Interviewer: A tyrosine at the start of a target helix meets several binder side chains at once. It belongs to a glycosyl transferase family 28 C-terminal domain-containing protein from a Nitrospinota bacterium.

The target sequence: MIYVTVGNHDKPFDRLIAAMDRAAAELGEDVVMQTGVSQSRLRHAKGEPFFTYDKAEELIKSASAVVAHAGIGTIIACRTHGTPLVICPRRAAQGEHLNDHQREIADELSKNPRPGVAVALEESDIVKTLAALRRAGRPAPGNSDTTRGLTDFLRDYINAI

The starting minibinder: MTEEEREEEEKRYKELMDEKGLTELLKKVVKIEDKEALKKVLDLLKAHLFEMIDNVSGERIEGDALYEIYEKAKEKYEELEKQ

A model of the two together, with the target as the first chain:
Amino acid sequence: MIYVTVGNHDKPFDRLIAAMDRAAAELGEDVVMQTGVSQSRLRHAKGEPFFTYDKAEELIKSASAVVAHAGIGTIIACRTHGTPLVICPRRAAQGEHLNDHQREIADELSKNPRPGVAVALEESDIVKTLAALRRAGRPAPGNSDTTRGLTDFLRDYINAI
Amino acid sequence: MTEEEREEEEKRYKELMDEKGLTELLKKVVKIEDKEALKKVLDLLKAHLFEMIDNVSGERIEGDALYEIYEKAKEKYEELEKQ
């Protein structure tokens, strides 16, 4: 199955939800969506507004691929489990976010590609991007925990200024 | 998700923020008034977020929590840029 998630943001991401519901009619596998506050009626996919962190983790681990907003936690989970991921960033101009900071995350991932992570800036590109990503094979899971040291450094820096 | 599940998820997130010192980090970050200092903080936060993506076997919830701090810092920086 394909897992779609728009995150817990208080603005809708109907552009992604509607695009992936239409794609579900043609993909030949189940599509499960975390829809947030989005209002789109689902015709082909199954959706819930929210999942617990544990349930969302299970969905990501078991998915053949994930299609998501540019959420850091979702990217980390996909990297951890080696689940192929297509990112589609939210846009301020379409009322999907207050700003375009997700686009900056997406641009970084385009410029410096990571195994199993691809970007579709337009919803019309998601299906072809997903197909290309899955042909490349399932990526290796993430392999180290170096982030704790950097967190301590950040705290020390901020305390000194 | 039930209301009980939502409340437990919010508690779990808040407990993580407190245990990792992220609540205090957020409070300090949003008080920075020096644009150059805040820019350096933003650069460090961004580097850390991508380090979590590249090398992390850690929890999704930690990534979301640190991203919240990044977002608040970036919003503050953008407000200062408008002065």

What should we know going in?

Designer: The structures are computed models, and every binding outcome is a prediction drawn from them, with nothing measured. That tyrosine is target Y53, and the binder's four helices also reach the target helices carrying I72, I105 and Y157. Swaps always name binder residues.

Interviewer: What does R60→M do?

Designer: The modelled interaction gets stronger. In helix 4, arginine lies against target Y53, G73 and A77 and hydrogen-bonds to the Y53 backbone. Methionine gives up that bond but adds target A56, E57 and I60. This largely nonpolar pocket probably prefers an uncharged, greasy side chain. The variant becomes the running best.

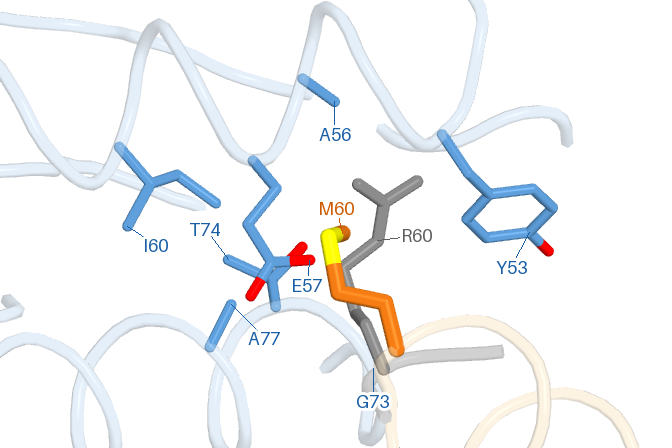
R60→M near target Y53, I60 and A77, with the old side chain gray, the new one orange and target residues blue. The close-ups each come from a single predicted structure, whose polar contacts are dashed; the text follows the consensus of the predictions, so the two can differ.

Interviewer: How about E9→D/L49→I/E71→I?

Designer: They are predicted to be tolerated, with no gain, so the running best stays. In helix 1, aspartate keeps the hydrogen bond to the target's Y53 backbone. In helix 3, isoleucine still meets target I72. Position 71, in helix 4, trades a hydrogen bond to target H101 for extra contact with H97. The changes look conservative or compensating.

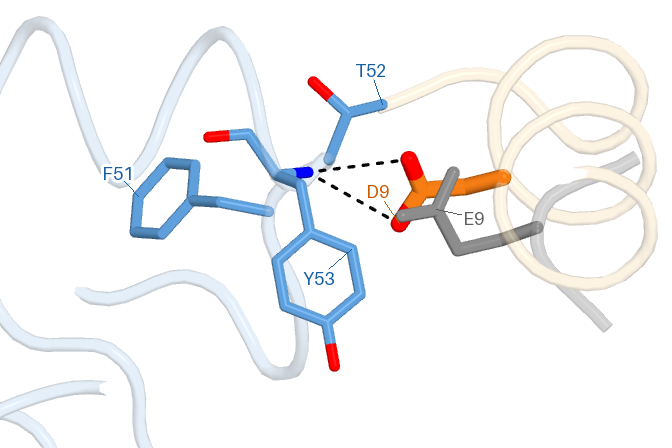
E9→D beside target F51, T52 and Y53.

Interviewer: And E51→D?

Designer: Predicted binding is essentially unchanged, and the swap is left behind. This helix 3 glutamate only grazes target T147, so shortening it probably sacrifices little.

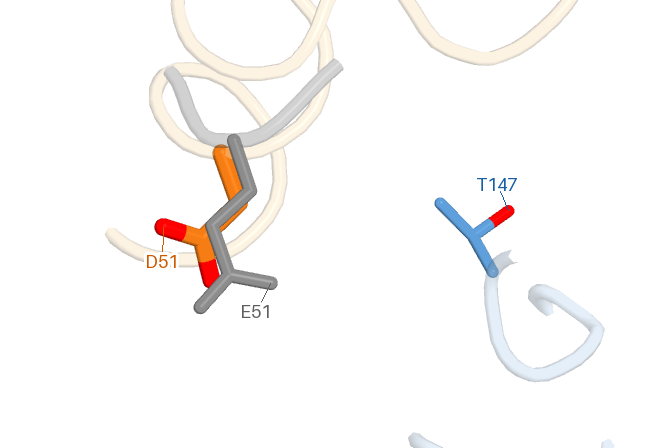
E51→D near target T147.

Interviewer: What happens with D54→E/E59→L/M60→Q?

Designer: That makes a poorer predicted binder. Polar glutamine keeps only target Y53 and G73 from methionine's pocket. Position 54, in helix 3, retains its salt bridge to target R114 but loses a backbone hydrogen bond to R79, while loop position 59 stays peripheral. Polarity in the pocket may hurt, though no swap is isolated.

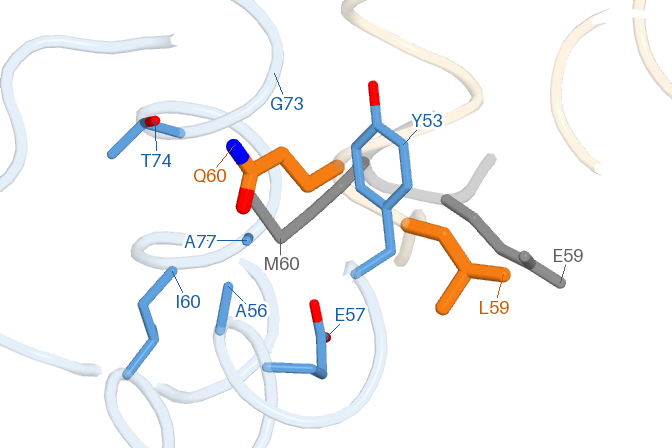
M60→Q and E59→L with target Y53, E57, G73 and A77.

Interviewer: Take K40→E/F50→V/V56→Y.

Designer: The modelled interaction weakens. In helix 3, F50 spans target I105, E108 and L109, whereas valine reaches only E108. The loop tyrosine shifts from target R79 and G142 toward I76 and T147, and E40 hydrogen-bonds to target Y157. Uncovering the two hydrophobic residues is a plausible cost.

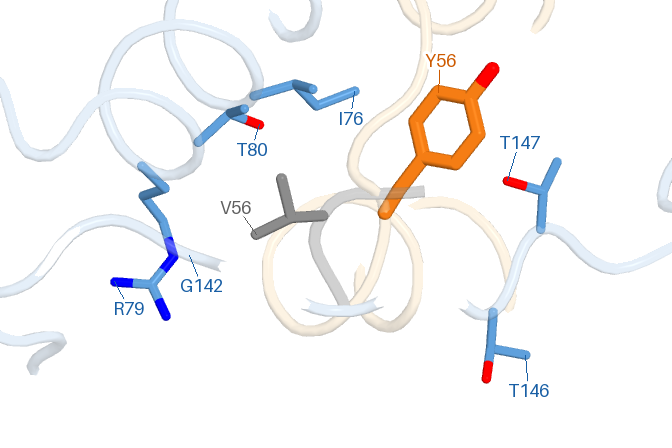
V56→Y among target I76, R79, T80 and T147.

Interviewer: What about M1→V/R12→L/L25→W?

Designer: The combination is predicted to be damaging. Leucine in helix 1 cannot keep R12's salt bridge to target D54. The shorter N-terminal valine loses target T52, and tryptophan in helix 2 meets target L154 instead of I158. Any of these could contribute.

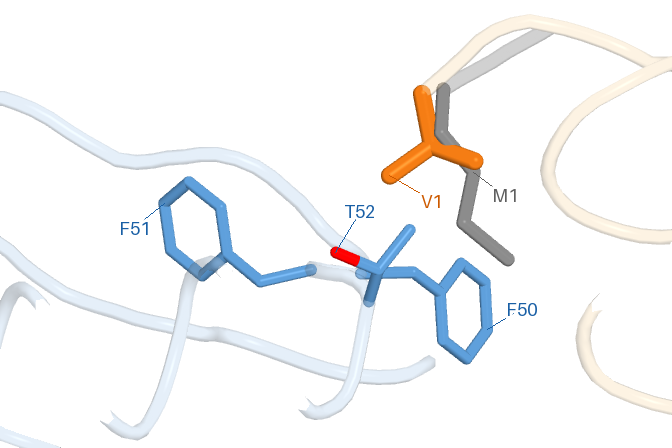
M1→V beside target F50, F51 and T52.

Interviewer: Does E9→R change things?

Designer: It is predicted to be tolerated, without displacing the running best. Arginine loses target T52 but still touches and hydrogen-bonds to Y53, which suggests that charge matters little here.

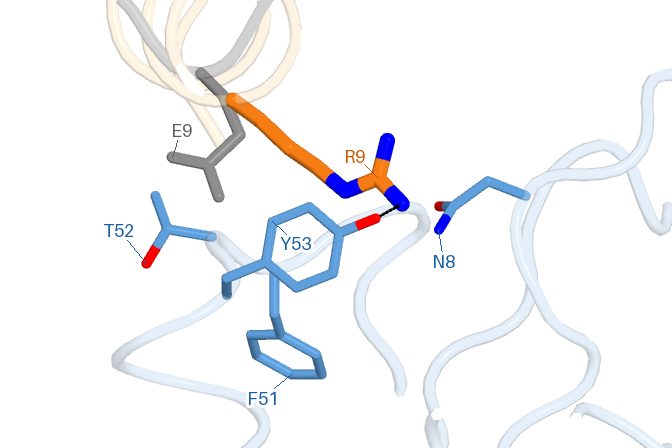
E9→R near target T52 and Y53.

Interviewer: And L45→I/K46→F/E75→N?

Designer: This variant is a better predicted binder. In helix 3, K46 has no lasting target contact, while phenylalanine lies across target E104, I105 and E108. Position 45 lets go of target L154, and N75 in helix 4 just brushes target N99 and H101. The ring covering I105 and the glutamates' carbon stems is the likeliest help, but that is inference. All three swaps enter the running best.

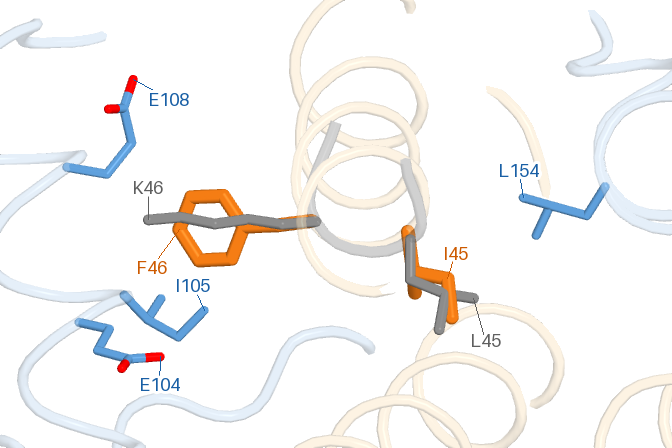
K46→F and L45→I with target E104, I105, E108 and L154.

Interviewer: How does E9→Y/M52→L/S57→H fare?

Designer: The modelled interaction gets weaker. Tyrosine exchanges the backbone bond at target Y53 for a bond to target N8. Leucine in helix 3 keeps target I76, and the loop histidine bonds to the target's D145 backbone but loses T146. Binder I53 also loses its hydrogen bond to target R79, so the larger rings may disturb the fit.

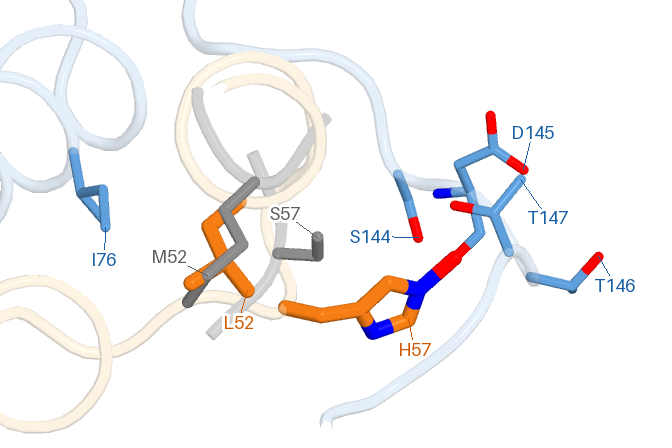
S57→H and M52→L near target I76, D145 and T146.

Interviewer: What of E9→I/I61→M/Y67→S?

Designer: Together they are predicted to be damaging. Isoleucine cannot make position 9's side-chain hydrogen bond to the target's Y53 backbone. In helix 4, methionine keeps target Y53, while serine loses target I105 and bonds to H101. The missing bond at position 9 may matter, but the cause is unresolved.

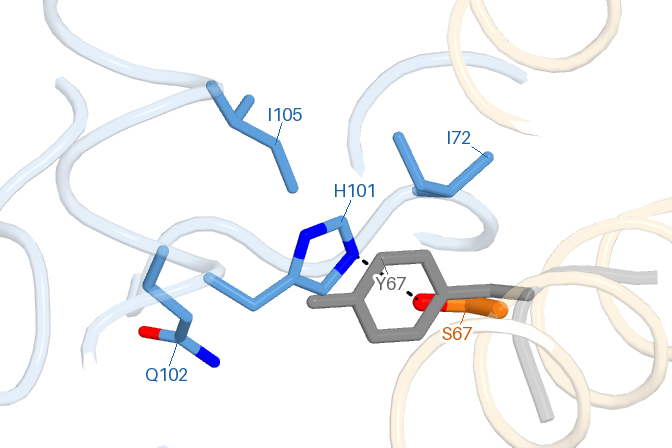
Y67→S near target I72, H101 and I105.

Interviewer: And E24→I?

Designer: The modelled interaction holds level, and the running best stands. Neither residue at this helix 2 position engages the target, so the added hydrophobicity has nothing there to cover.

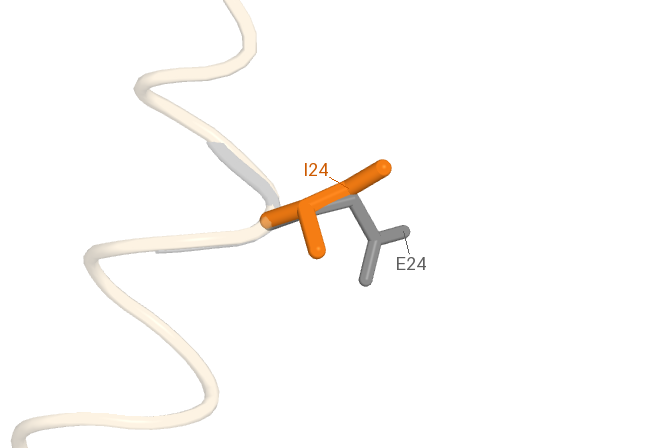
E24→I, with no target residue close enough to draw.

Interviewer: What comes of M60→A/I61→M/K72→I?

Designer: The set is predicted to be tolerated, though it is not carried forward. Alanine touches only target Y53 and G73, M61 stays on Y53, and binder position 72 in helix 4 remains out of contact. Filling the pocket therefore seems optional. Methionine's advantage over arginine may owe more to removing the charge.

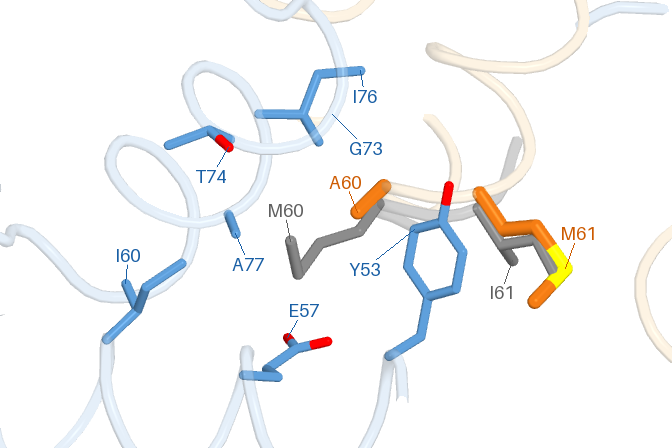
M60→A and I61→M with target Y53, I60, G73 and A77.

Interviewer: Consider L22→N/F50→K/M60→H.

Designer: It is a far poorer predicted binder. Lysine at 50 keeps target E108 but abandons I105, L109 and R114. Histidine brings a polar ring into the pocket and loses target E57 and I60. N22 in helix 2 hardly reaches target T151. All three replace hydrophobic residues with polar ones, so the cost may be shared.

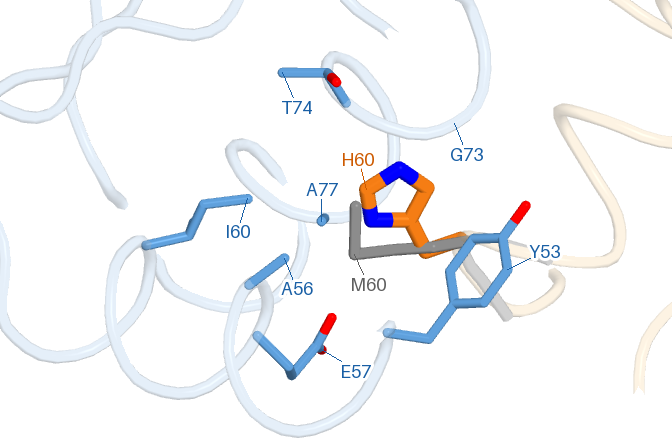
M60→H among target Y53, G73 and A77.

Interviewer: How about M1→L/L22→K/E71→V?

Designer: The modelled interaction gets much weaker. Leucine preserves the N-terminal contacts, and valine loses hydrogen bonds to target N99 and H101. Since isoleucine at 71 appears in a tolerated variant, the contacts hardly explain so large a drop. Position 22 makes no target contact, but its leucine might support the binder's own fold.

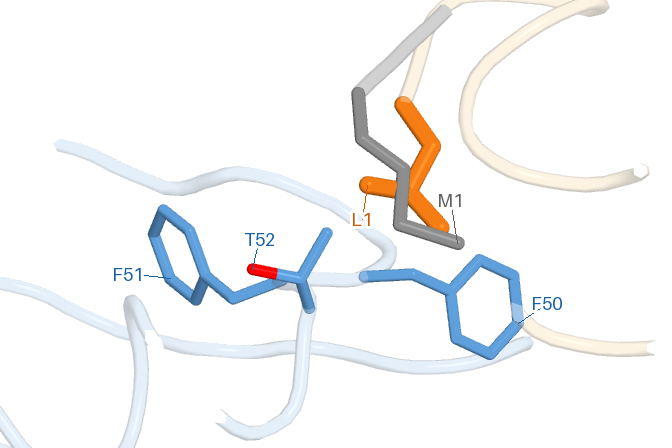
M1→L beside target F50, F51 and T52.

Interviewer: And I61→M alone?

Designer: It is neither a better nor a poorer predicted binder, and is not kept. Both hydrophobic side chains rest on target Y53, apparently equally well.

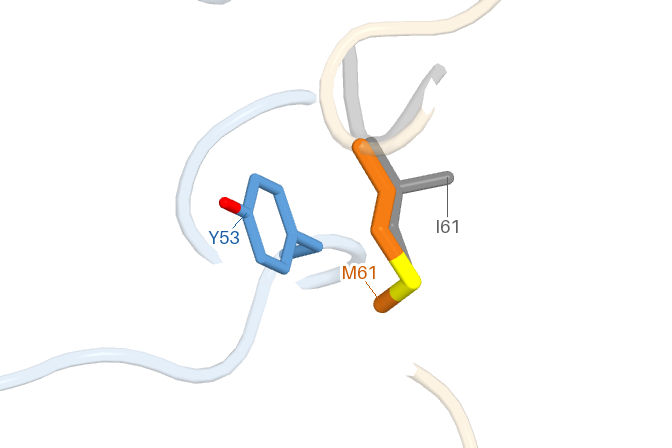
I61→M against target Y53.

Interviewer: What does L49→K/F50→Y/N55→D do?

Designer: It is predicted to be severely damaging. Lysine loses leucine's contact with target I72, and tyrosine only skims target I105 and R114. D55, at the end of helix 3, stays marginal. Binder F46 also slips off target E104 and E108. A charge and a hydroxyl side by side probably suit this hydrophobic surface badly.

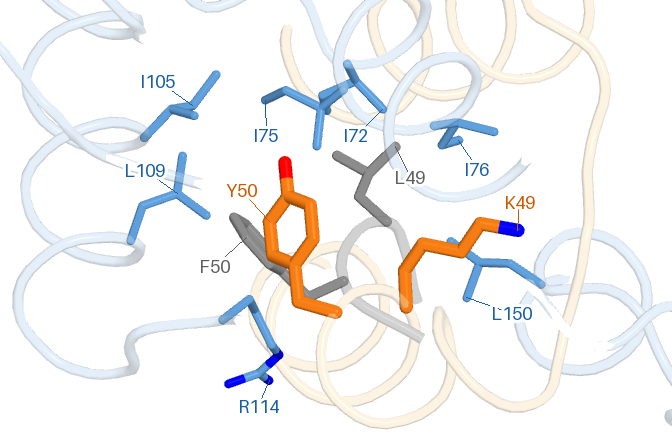
F50→Y and L49→K near target I72, I105, L109 and R114.

Interviewer: And Y67→G?

Designer: The modelled interaction is about as strong as before, so the running best stays. Glycine gives up the ring's packing against target I72 and I105. A new salt bridge from binder D54 to target R79 might compensate, but the contacts give no clear answer. Losing the ring alone seems unlikely to explain the earlier serine variant.

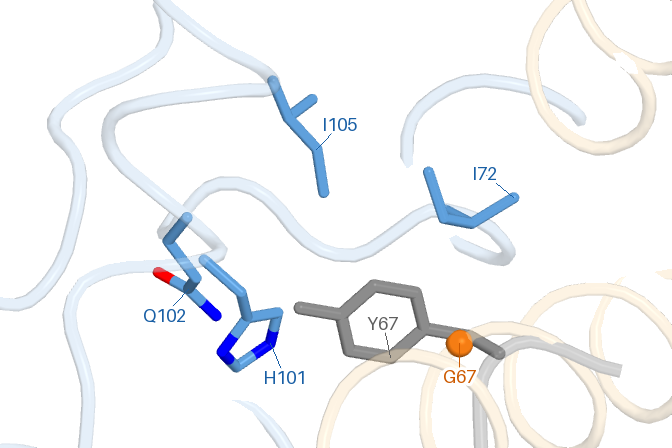
Y67→G near target I72, H101 and I105.

Interviewer: Which design comes out on top?

Designer: The one carrying L45→I/K46→F/R60→M/E75→N. It is a better predicted binder than the start, with a confidently modelled interface.

Its sequence: MTEEEREEEEKRYKELMDEKGLTELLKKVVKIEDKEALKKVLDLIFAHLFEMIDNVSGEMIEGDALYEIYEKAKNKYEELEKQ

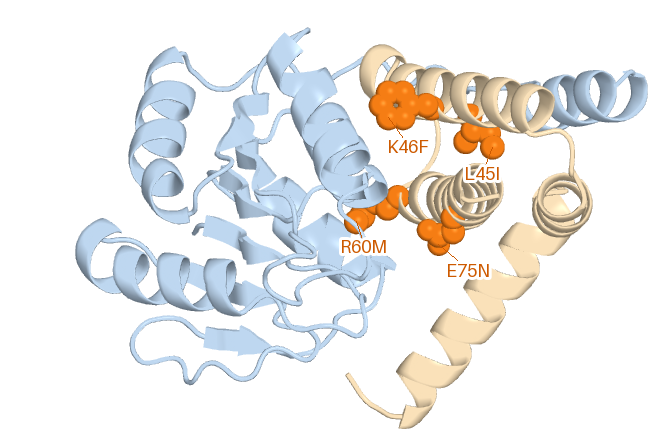
The final complex, with the target pale blue, the binder pale orange and side chains that differ from the start as orange spheres.

Interviewer: So what does this target want?

Designer: The predictions favor a nonpolar residue at binder position 60, beside target Y53 and G73, and a hydrophobic one at 61. They favor a greasy helix 3 face, with phenylalanines at 46 and 50 over target I105 and leucine or isoleucine at 49 against target I72. Around the edges, they lean toward a hydrogen-bonding residue at binder position 9 and the salt bridge from binder R12 to target D54. Binder positions 24, 51 and 67 look forgiving. They argue against polar or charged residues at binder positions 22, 49, 50 and 60, and against shrinking binder F50, though most of this evidence comes from combined swaps.